The target is the HTH merR-type domain-containing protein from Enterococcus, possibly one domain of a longer chain.

Target sequence: MSHLFRKLVDNENLLVGISELSQMCDISPRQLRYWEQKGFIQSVPQEENAPRKYRLPTVVKVEMIKTFLDEGFTLAKAVEKADKKIKTAHHIRKVFSGVLQNLEVINERFTIISLGPVDDEGKILHIIHDEETERLQYEVLPANQTIDFKKFKQCTSKQAE

Starting binder, a minibinder of 63 residues: MLIKALRAVISKAMLEISAEDLIEALKKLRKNGSEKSISELRYALRRFVHSFNTLVDIFEDIS

Here is the predicted structure of the unmutated complex.
């Protein structure tokens, strides 16, 4: 999540003109100007009389509003729903910021999700799902240490005990 | 089971891939403003928004 928002924001030279946004989302330029006038979306601050440009996060919001409009919601409700989604995503970003380190599938059987750091020493929590037994196990290891799979293949009864 | 947590992690990974696809589609439009480039960007945007809402829905379903 944190890499996602950084990529969208850090590409500030990737601007979308009002004509392009209109074509992408099937929203007329007049409607887009109206939405901006109402404060529902914001263009990039521009010199006087410069063409309107939009950053990618705003382009995403326009598409979200359009999606809700196509579902039959009013404009005001569609904007409210889009804003709620974006607000929830901001909270998700805080939770997941720097947390997911790795995701692996081994032998089409073990799914390993590596999360961290989980303490002041920088240790990583590895969650291991075994598709065959449906067991879910975990291991907390230093960042430079890999999982020893021998423990998981032999220790099913020990873990249950 | 931790199925909901696993779904959230997978959904986040899919969202990041769709974000990369969206950025690449926009870069293509900058180089070539053809109708095909706009159609590709439109598709990438819709996929990204779908993935975005999927992840948010997983978290909203937690409460």
């Amino acid at each position: 999540m944190s890499h996602l928002f950084r990529k969208l924001v850090d590409n500030e030279n990737l601007l979308v003109g009002i004509s392009e946004l209109s074509q992408m989302c099937d929203i007329s330029p007049r409607q887009l100007r109206y939405w901006e006038q109402k404060g529902f979306i914001q263009s990039v601050p521009q010199e006087e009389n410069a063409p309107r440009k939009y950053r990618l996060p705003t382009v995403v919001k326009v598409e979200m509003i359009k999606t809700f409009l196509d579902e039959g919601f009013t404009l005001a409700k569609a904007v409210e729903k889009a804003d709620k989604k974006i607000k929830t995503a901001h909270h998700i970003r805080k939770v997941f910021s720097g947390v997911l380190q790795n995701l692996e599938v081994i032998n089409e059987r073990f799914t390993i999700i590596s999360l961290g750091p989980v303490d002041d020493e920088g240790k990583i929590l590895h969650i291991i799902h075994d598709e065959e037994t449906e067991r879910l196990q975990y291991e907390v290891l230093p960042a430079n240490q890999t999982i020893d799979f021998k423990k998981f293949k032999q220790c099913t009864s020990k873990q249950a005990e | 089971m931790l199925i909901k947590a696993l779904r959230a992690v997978i959904s986040k990974a899919m969202l990041e891939i769709s974000a990369e696809d969206l950025i690449e589609a926009l870069k293509k439009l900058r180089k070539n403003g053809s109708e095909k480039s706009i159609s590709e960007l439109r598709y990438a945007l819709r996929r990204f928004v779908h993935s975005f809402n999927t992840l948010v829905d997983i978290f909203e379903d937690i409460s």

All structures and binding outcomes described here were computed, not measured in a laboratory.

Is predicted binding to the target worse or better with the swap Phe59→Asn in the starting design, which serves as the first parent (the best design so far)?

Worse, by prediction. Phe59 sits in the binder's second helix, where it packs against the target's Ile92 and Phe96. The model of the variant is too uncertain to show what Asn59 touches. A likely reason is that a small polar side chain is a poor partner for two nonpolar ones. The parent keeps Phe59.

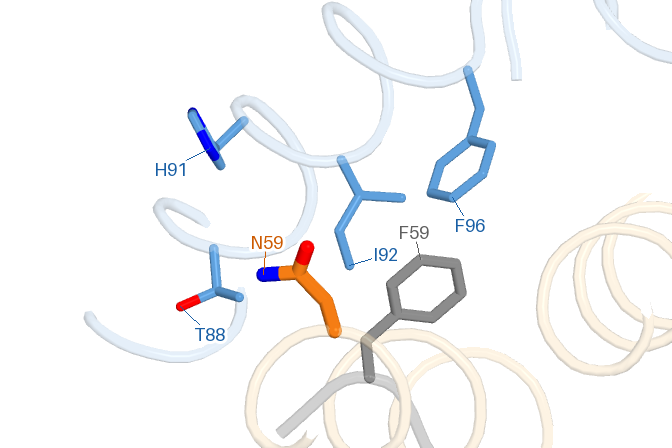
Close-up of Phe59→Asn, with the old side chain in gray, the new one in orange and the target's Thr88, His91, Ile92 and Phe96 in blue. Here and below, any dashes link polar atoms that lie close in one sampled model; the text counts only contacts that most of the models share.

Does the variant carrying Arg42→Asp, Phe52→Gln and Phe59→Met weaken or strengthen the predicted association of the binder with the target?

It is predicted to weaken it. All three positions are in helix 2. In the parent, Arg42 forms a salt bridge with the target's Asp26 and hydrogen-bonds to the backbone of Met24; Phe52 packs on Phe5, Met64, Lys85 and Ala89; Phe59 covers Ile92 and Phe96. The new contacts can't be read reliably. Asp42 would put a negative charge where a positive one faced Asp26, which probably hurts, but the three swaps can't be separated. None is kept.

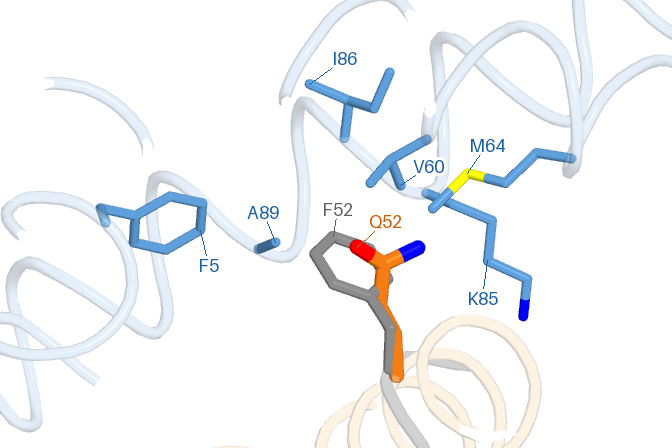
Close-up of Phe52→Gln, with the variant laid onto the earlier design's pose and the target's Phe5, Val60, Met64, Lys85, Ile86 and Ala89 shown.

True or false: with Leu6→Thr, Lys12→Leu, Lys27→Tyr and Ile38→Gln, the binder is predicted to no longer bind the target as well as the parent.

True; it is predicted to bind less well. The first three positions lie in helix 1 and the fourth in helix 2. In the parent, Leu6 packs on the target's Ile113, Lys12 on Met1 and Phe96, Lys27 on Leu14, and Ile38 on Gln23. The variant's own contacts are unresolved, so nothing shows which swap does the damage, or whether one of them helps and is outweighed. The parent stands.

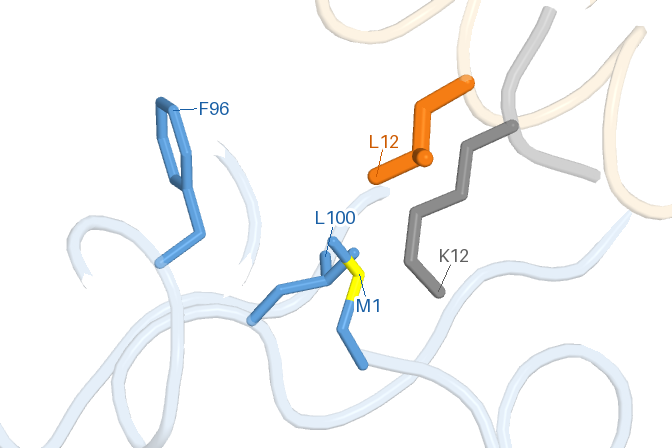
Close-up of Lys12→Leu, with the target's Met1, Phe96 and Leu100 shown.

What consequence do Leu6→Ile, Ile10→Asn and Ile38→Gln have for the predicted binding of the binder to the target?

Binding is predicted to become weaker. Leu6 packs on the target's Ile113 and Ile38 on Gln23, while Ile10, in helix 1, has no steady target contact in the parent. No dependable contacts can be assigned to the new side chains. Ile6 is still nonpolar and the same size as leucine, so the change of polarity at 10 and 38 is the likelier source of trouble, though nothing here tells those two apart. The parent is unchanged.

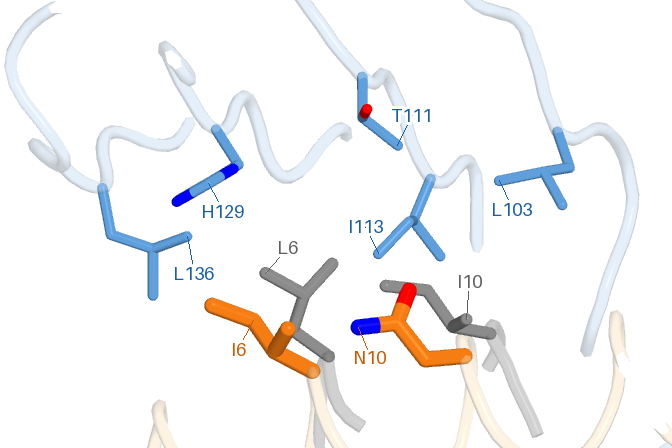
Close-up of Leu6→Ile and Ile10→Asn, with the target's Leu103, Thr111, Ile113, His129 and Leu136 shown.

Is this binder predicted to be a worse binder after Leu45→Tyr, Val56→Ile and Glu60→Gln than the parent is?

Yes, it is predicted to bind worse. These are all helix 2 positions. Leu45 packs on the target's Met24, Val59, Val60 and Glu63; Val56 packs on Lys85, Thr88 and Ala89; Glu60 forms a salt bridge with Lys85 and a hydrogen bond to Thr88. The variant's interface is not clearly modelled. Gln60 has no charge, so that salt bridge can't form, which may be part of the cost; the shares of the other two swaps are unknown. All three are dropped.

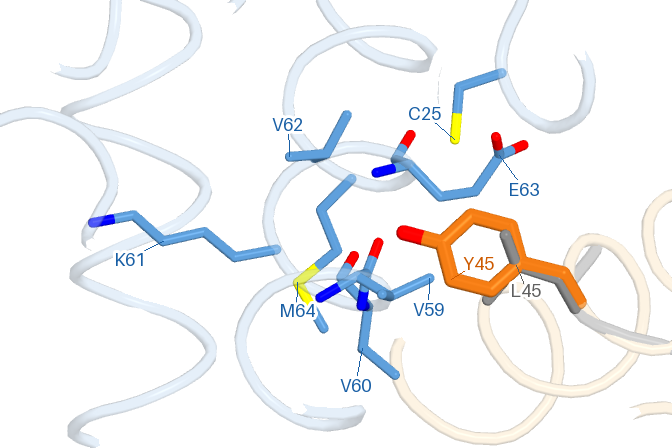
Close-up of Leu45→Tyr, with the variant laid onto the earlier design's pose and the target's Cys25, Val59, Val60, Lys61, Val62, Glu63 and Met64 shown.

Is predicted binding to the target worse or better with Ile23→Leu, Phe52→Met and Asp57→Arg?

Worse, by prediction. Ile23, in helix 1, packs on the target's Lys7 and Leu8. In helix 2, Phe52 packs on Phe5, Met64, Lys85 and Ala89, and Asp57 forms a salt bridge with Lys85. What replaces these contacts is uncertain. The first two swaps keep a nonpolar side chain, but Arg57 would bring a positive charge towards the positive Lys85, a plausible though unisolated cause. The parent remains the starting design.

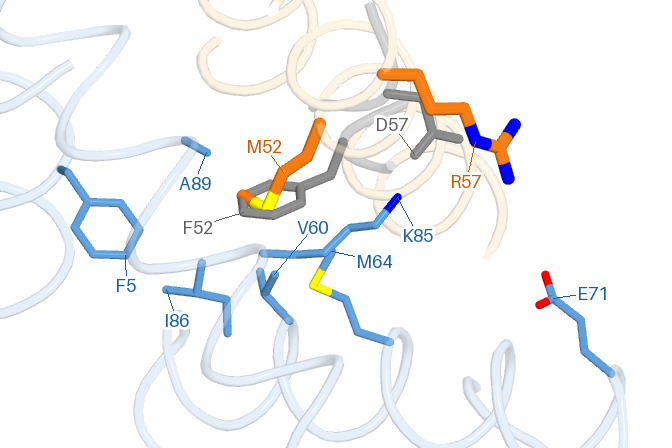
Close-up of Phe52→Met and Asp57→Arg, with the target's Phe5, Val60, Met64, Glu71, Lys85, Ile86 and Ala89 shown.

Does the Lys12→Phe variant weaken or strengthen the predicted association of the binder with the target?

It is predicted to strengthen it. In helix 1, Lys12 packs on the target's Met1 and Phe96; Phe12 keeps Phe96 and gives up Met1. Nearby, the binder's Val9 gains Phe96 and Ile127, and Ile10 gains His129, while the salt bridge from the binder's Glu20 to the target's Lys7 disappears. A nonpolar aromatic side chain probably suits Phe96 better than a charged lysine does. This swap came alone, so the gain is its own, and Phe12 joins the parent.

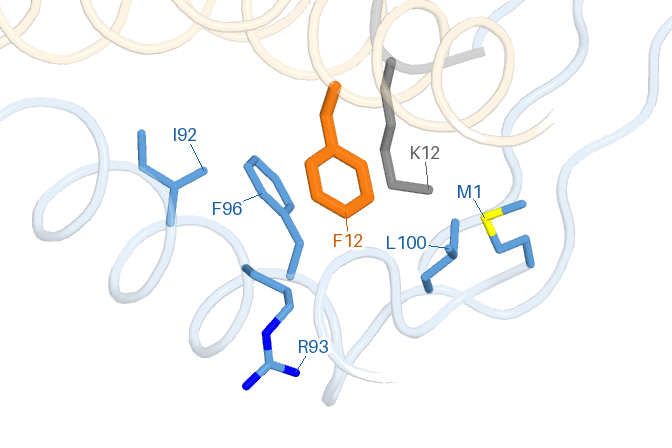
Close-up of Lys12→Phe, with the target's Met1, Ile92, Arg93, Phe96 and Leu100 shown.

True or false: with Leu22→Phe, Ile38→Tyr, Arg46→Tyr and Leu55→Phe, the binder is predicted to no longer bind the target as well as the parent.

True; it is predicted to bind far less well. Leu22, in helix 1, packs on the target's Leu56. In helix 2, Ile38 packs on Gln23, Arg46 forms salt bridges with Asp26 and Glu63, and Leu55 packs on Ile92. The variant's contacts can't be made out with confidence. Tyr46 lacks the positive charge that answered two acidic residues, which may account for some of the loss, but no swap is tested alone. The parent carries on with Phe12 only.

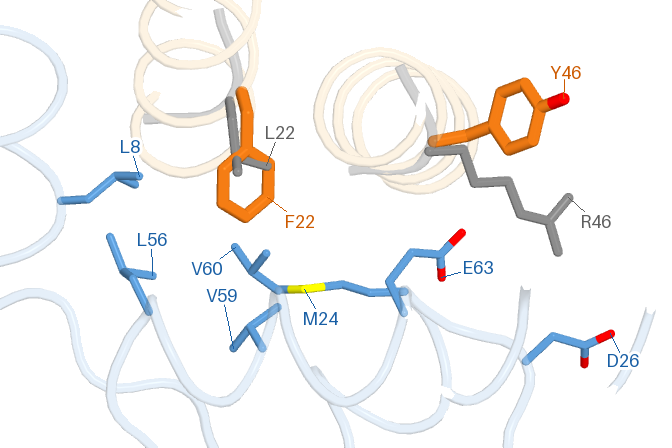
Close-up of Leu22→Phe and Arg46→Tyr, with the target's Leu8, Met24, Asp26, Leu56, Val59, Val60 and Glu63 shown.

What consequence do Leu6→Glu, Glu16→His and Asn53→Leu have for the predicted binding of the binder to the target?

Binding is predicted to become much stronger. In helix 1, Leu6 packs on the target's Ile127, whereas Glu6 hydrogen-bonds to His129 and packs on it; position 16 packs on Leu4 and Leu103 before and after. In helix 2, Asn53 makes only slight contact with Met64 and Lys85, while Leu53 packs on both and on Phe68. Around them, Val9 trades Phe96 and Leu115 for Thr111 and Leu136, Phe12 gains Ile113, and Ile10 loses Leu136. The added nonpolar contact at 53 likely helps, but the credit can't be divided. All three swaps enter the parent.

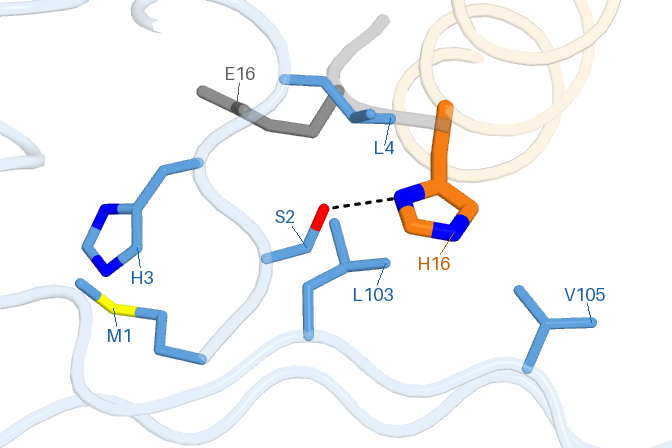
Close-up of Glu16→His, with the target's Met1, Ser2, His3, Leu4, Leu103 and Val105 shown.

Is this binder predicted to be a worse binder after Phe12→Ile than the parent is?

No, it is predicted to bind about the same. Phe12 packs on the target's Phe96, Leu103 and Ile113; Ile12 keeps the last two and loses Phe96. The binder's Glu20 regains its salt bridge with Lys7, which may offset that loss. With nonpolar contact preserved, the aromatic ring seems not to be essential here. The parent retains Phe12.

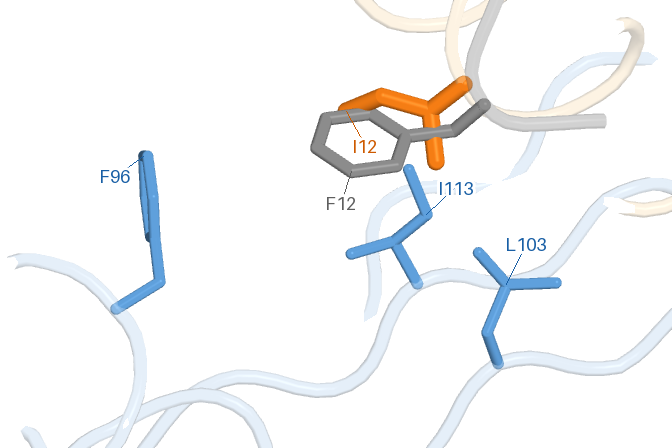
Close-up of Phe12→Ile, with the target's Phe96, Leu103 and Ile113 shown.

Is predicted binding to the target worse or better with Ala5→Val, Glu6→Thr, Leu15→Tyr and Phe48→Trp?

Far worse, by prediction. In helix 1, Ala5 goes from slight contact with the target's Leu136 and Tyr138 to none that is steady. Glu6 loses its hydrogen bond and packing with His129, and Thr6 packs on Leu136 instead. Leu15 packs on Phe5, but Tyr15 finds no steady partner. In helix 2, Phe48 packs on Leu8 and Val60, and Trp48 keeps only Val60. Phe12 gains Leu100 and Ile38 gains Gln23, while Val9 loses Thr111. The lost contacts at 6, 15 and 48 probably matter together, in unknown proportions. The parent is untouched.

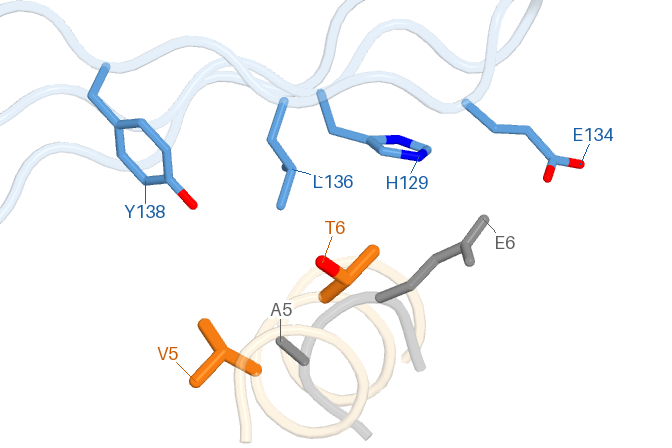
Close-up of Glu6→Thr and Ala5→Val, with the target's His129, Glu134, Leu136 and Tyr138 shown.

Does the variant with Phe12→Trp, Leu15→Phe, Glu20→Tyr and Val56→Gln weaken or strengthen the predicted association of the binder with the target?

It is predicted to weaken it greatly. Trp12 keeps the target's Phe96 but exchanges Leu103 and Ile113 for Leu115. Phe15 loses Phe5, and Tyr20 loses Leu4. In helix 2, Val56 packs on Lys85, Thr88 and Ala89; Gln56 keeps the first two, swaps Ala89 for Ile92, and hydrogen-bonds to the backbone of Lys85. The whole binder also shifts on the target, and Glu6 loses His129. That shift blurs the effect of each swap, so the contacts give no single cause. None is adopted.

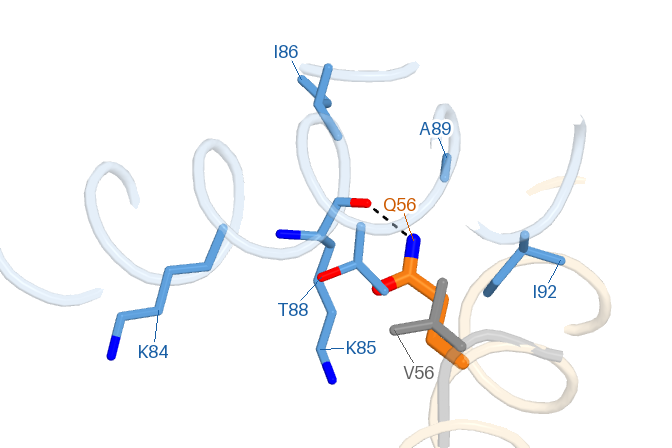
Close-up of Val56→Gln, with the old binder laid onto the new pose and the target's Lys84, Lys85, Ile86, Thr88, Ala89 and Ile92 shown.

True or false: with Leu2→Ile, Ala8→Phe, Arg42→Lys and Phe59→Trp, the binder is predicted to no longer bind the target as well as the parent.

False; it is predicted to bind better. Position 2, at the start of helix 1, goes from slight contact with the target's Leu136 to none that is steady. Ala8 touches nothing steadily, but Phe8 packs on Phe96. In helix 2, Lys42 keeps Met24 and adds a salt bridge with Asp26, and Trp59 holds Ile92 and Phe96 while adding His91 and Val95. Elsewhere, Leu15 gains Leu4, Glu20 regains Lys7, Lys27 gains Leu14, and His16 loses Leu4. The larger aromatic surface at 59 is a plausible contributor, though the swaps came together. All four are carried forward.

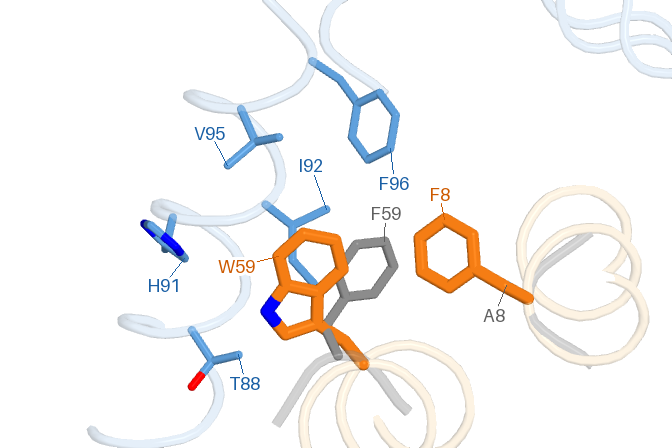
Close-up of Phe59→Trp and Ala8→Phe, with the target's Thr88, His91, Ile92, Val95 and Phe96 shown.

What consequence do Glu6→Lys, Leu15→Asp and Leu45→His have for the predicted binding of the binder to the target?

Binding is predicted to become much weaker. In this parent Glu6 only grazes the target's Leu136, Leu15 packs on Leu4, and Leu45 packs on Met24, Val59, Val60 and Glu63. The variant's interface can't be modelled with confidence. Asp15 sets a charge against a nonpolar leucine, a probable penalty, but the part played by each swap stays open. The parent is kept.

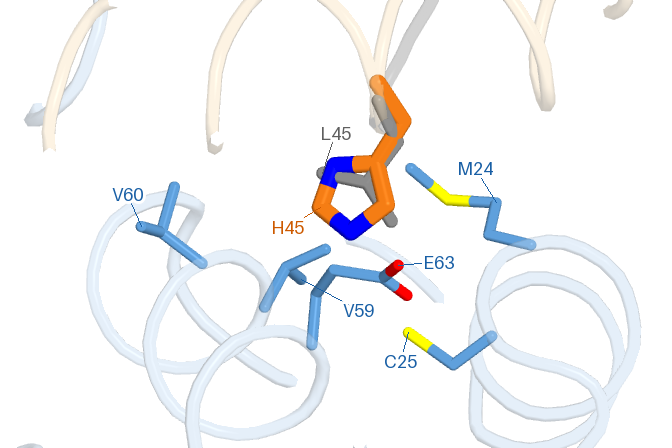
Close-up of Leu45→His, with the target's Met24, Cys25, Val59, Val60 and Glu63 shown.

Is this binder predicted to be a worse binder after Ile3→Arg, Ala5→Leu and Leu45→His than the parent is?

Yes, it is predicted to bind far worse. Position 3, in helix 1, has no steady target contact before or after, while Leu5 gains the target's Tyr138. His45 packs on the same four residues as Leu45 and adds a hydrogen bond to the backbone of Val59. Further along, Lys27 loses Leu14, Val49 loses Met64 and Leu53 loses Phe68; His16 gains Leu4, Ile38 gains Gln23 and Trp59 gains Thr88. These contacts don't explain so large a drop. The parent stays.

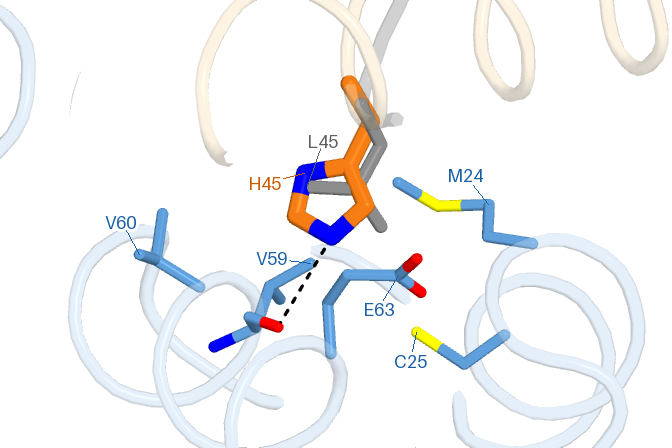
Close-up of Leu45→His in the variant that also carries Ile3→Arg and Ala5→Leu, with the target's Met24, Cys25, Val59, Val60 and Glu63 shown.

Is predicted binding to the target worse or better with Leu45→His alone?

Far worse, by prediction. His45 packs on the target's Met24, Cys25, Val59 and Glu63 and hydrogen-bonds to Glu63, but it loses Val60. Leu26 and Lys27 both lose Leu14, and Lys42 loses Met24. Arg30 gains a hydrogen bond to the backbone of Asn13, Phe52 gains Val60 and Trp59 gains Thr88. A polar ring is probably a poor substitute for leucine beside the valines, and the new hydrogen bond doesn't make up for it. Leu45 remains in the parent.

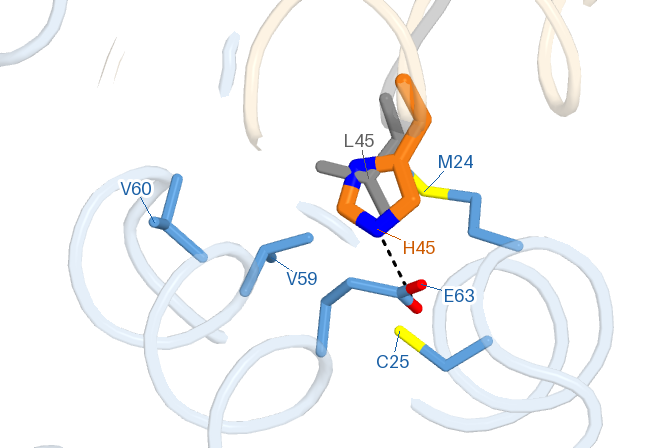
Close-up of Leu45→His as a single swap, with the target's Met24, Cys25, Val59, Val60 and Glu63 shown.

Does the variant with Glu6→Arg, Lys42→Gln, Val49→Asn and Leu53→Tyr weaken or strengthen the predicted association of the binder with the target?

It is predicted to weaken it greatly. Arg6 packs on the target's Leu136, which Glu6 only grazes. Gln42 keeps Met24 and hydrogen-bonds to its backbone but loses the salt bridge with Asp26. Val49 packs on Val60, Glu63 and Met64; Asn49 packs only on Glu63, with a hydrogen bond to the backbone of Val60. Tyr53 trades Phe68 for Thr67. Glu60 also loses its salt bridge with Lys85. Polar Asn49 giving up nonpolar contacts is a likely part of the cost, but not a proven one. The parent is unchanged.

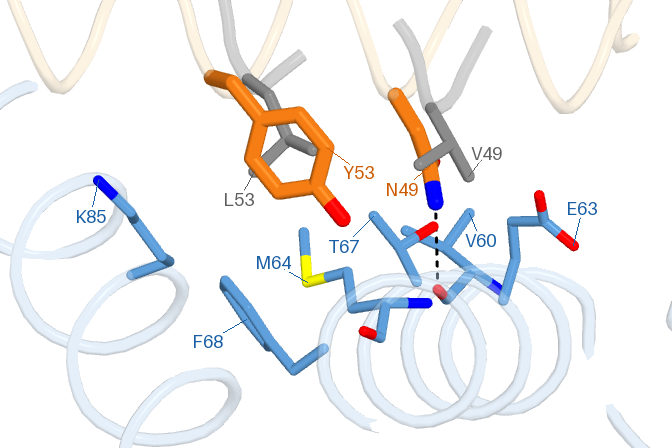
Close-up of Leu53→Tyr and Val49→Asn, with the target's Val60, Glu63, Met64, Thr67, Phe68 and Lys85 shown.

The best design is therefore the last parent, which carries Ile2, Glu6, Phe8, Phe12, His16, Lys42, Leu53 and Trp59. It is predicted to bind far better than the starting design.

Its sequence: MIIKAERFVISFAMLHISAEDLIEALKKLRKNGSEKSISELKYALRRFVHSFLTLVDIWEDIS

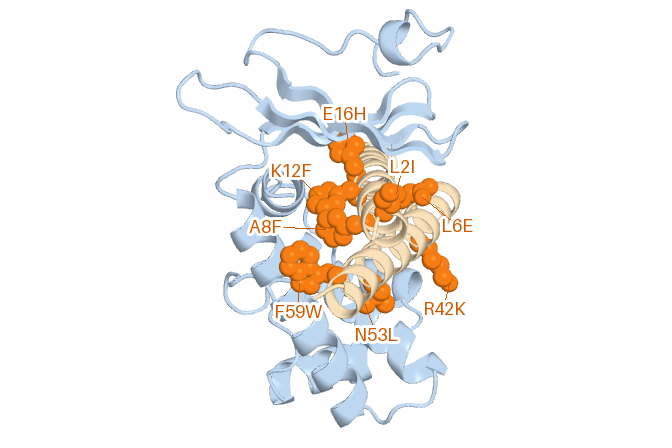
The whole final complex, with the target in pale blue, the binder in pale orange and the side chains that differ from the start as orange spheres.

What does this target want from a binder? The predictions favor two helices with nonpolar side chains along the contact surface and charges placed opposite their partners. The firmest lessons come from single swaps. Position 12 favors a nonpolar side chain: Phe beats Lys, and Ile does about as well as Phe. Position 45 favors Leu against Met24, Val59, Val60 and Glu63; His is predicted to be far worse there even though it gains a hydrogen bond. Position 59 disfavors Asn, and Trp, which arrived in an improved group, covers His91, Ile92, Val95 and Phe96.

Other lessons are less certain because the swaps came together. Leu53 belongs to a much improved group and reaches Met64, Phe68 and Lys85. Leu15, Val49, Phe52 and Val56 are best left as nonpolar residues, since every group that altered them is predicted to do worse. For charge, the favored pattern is acidic residues at 57 and 60 facing Lys85, and basic ones at 42 and 46 facing Asp26, with 46 also facing Glu63. The things to avoid are polar side chains in the nonpolar stretch, reversed or missing charges beside Lys85 and Asp26, and the assumption that a new hydrogen bond will repay lost nonpolar packing.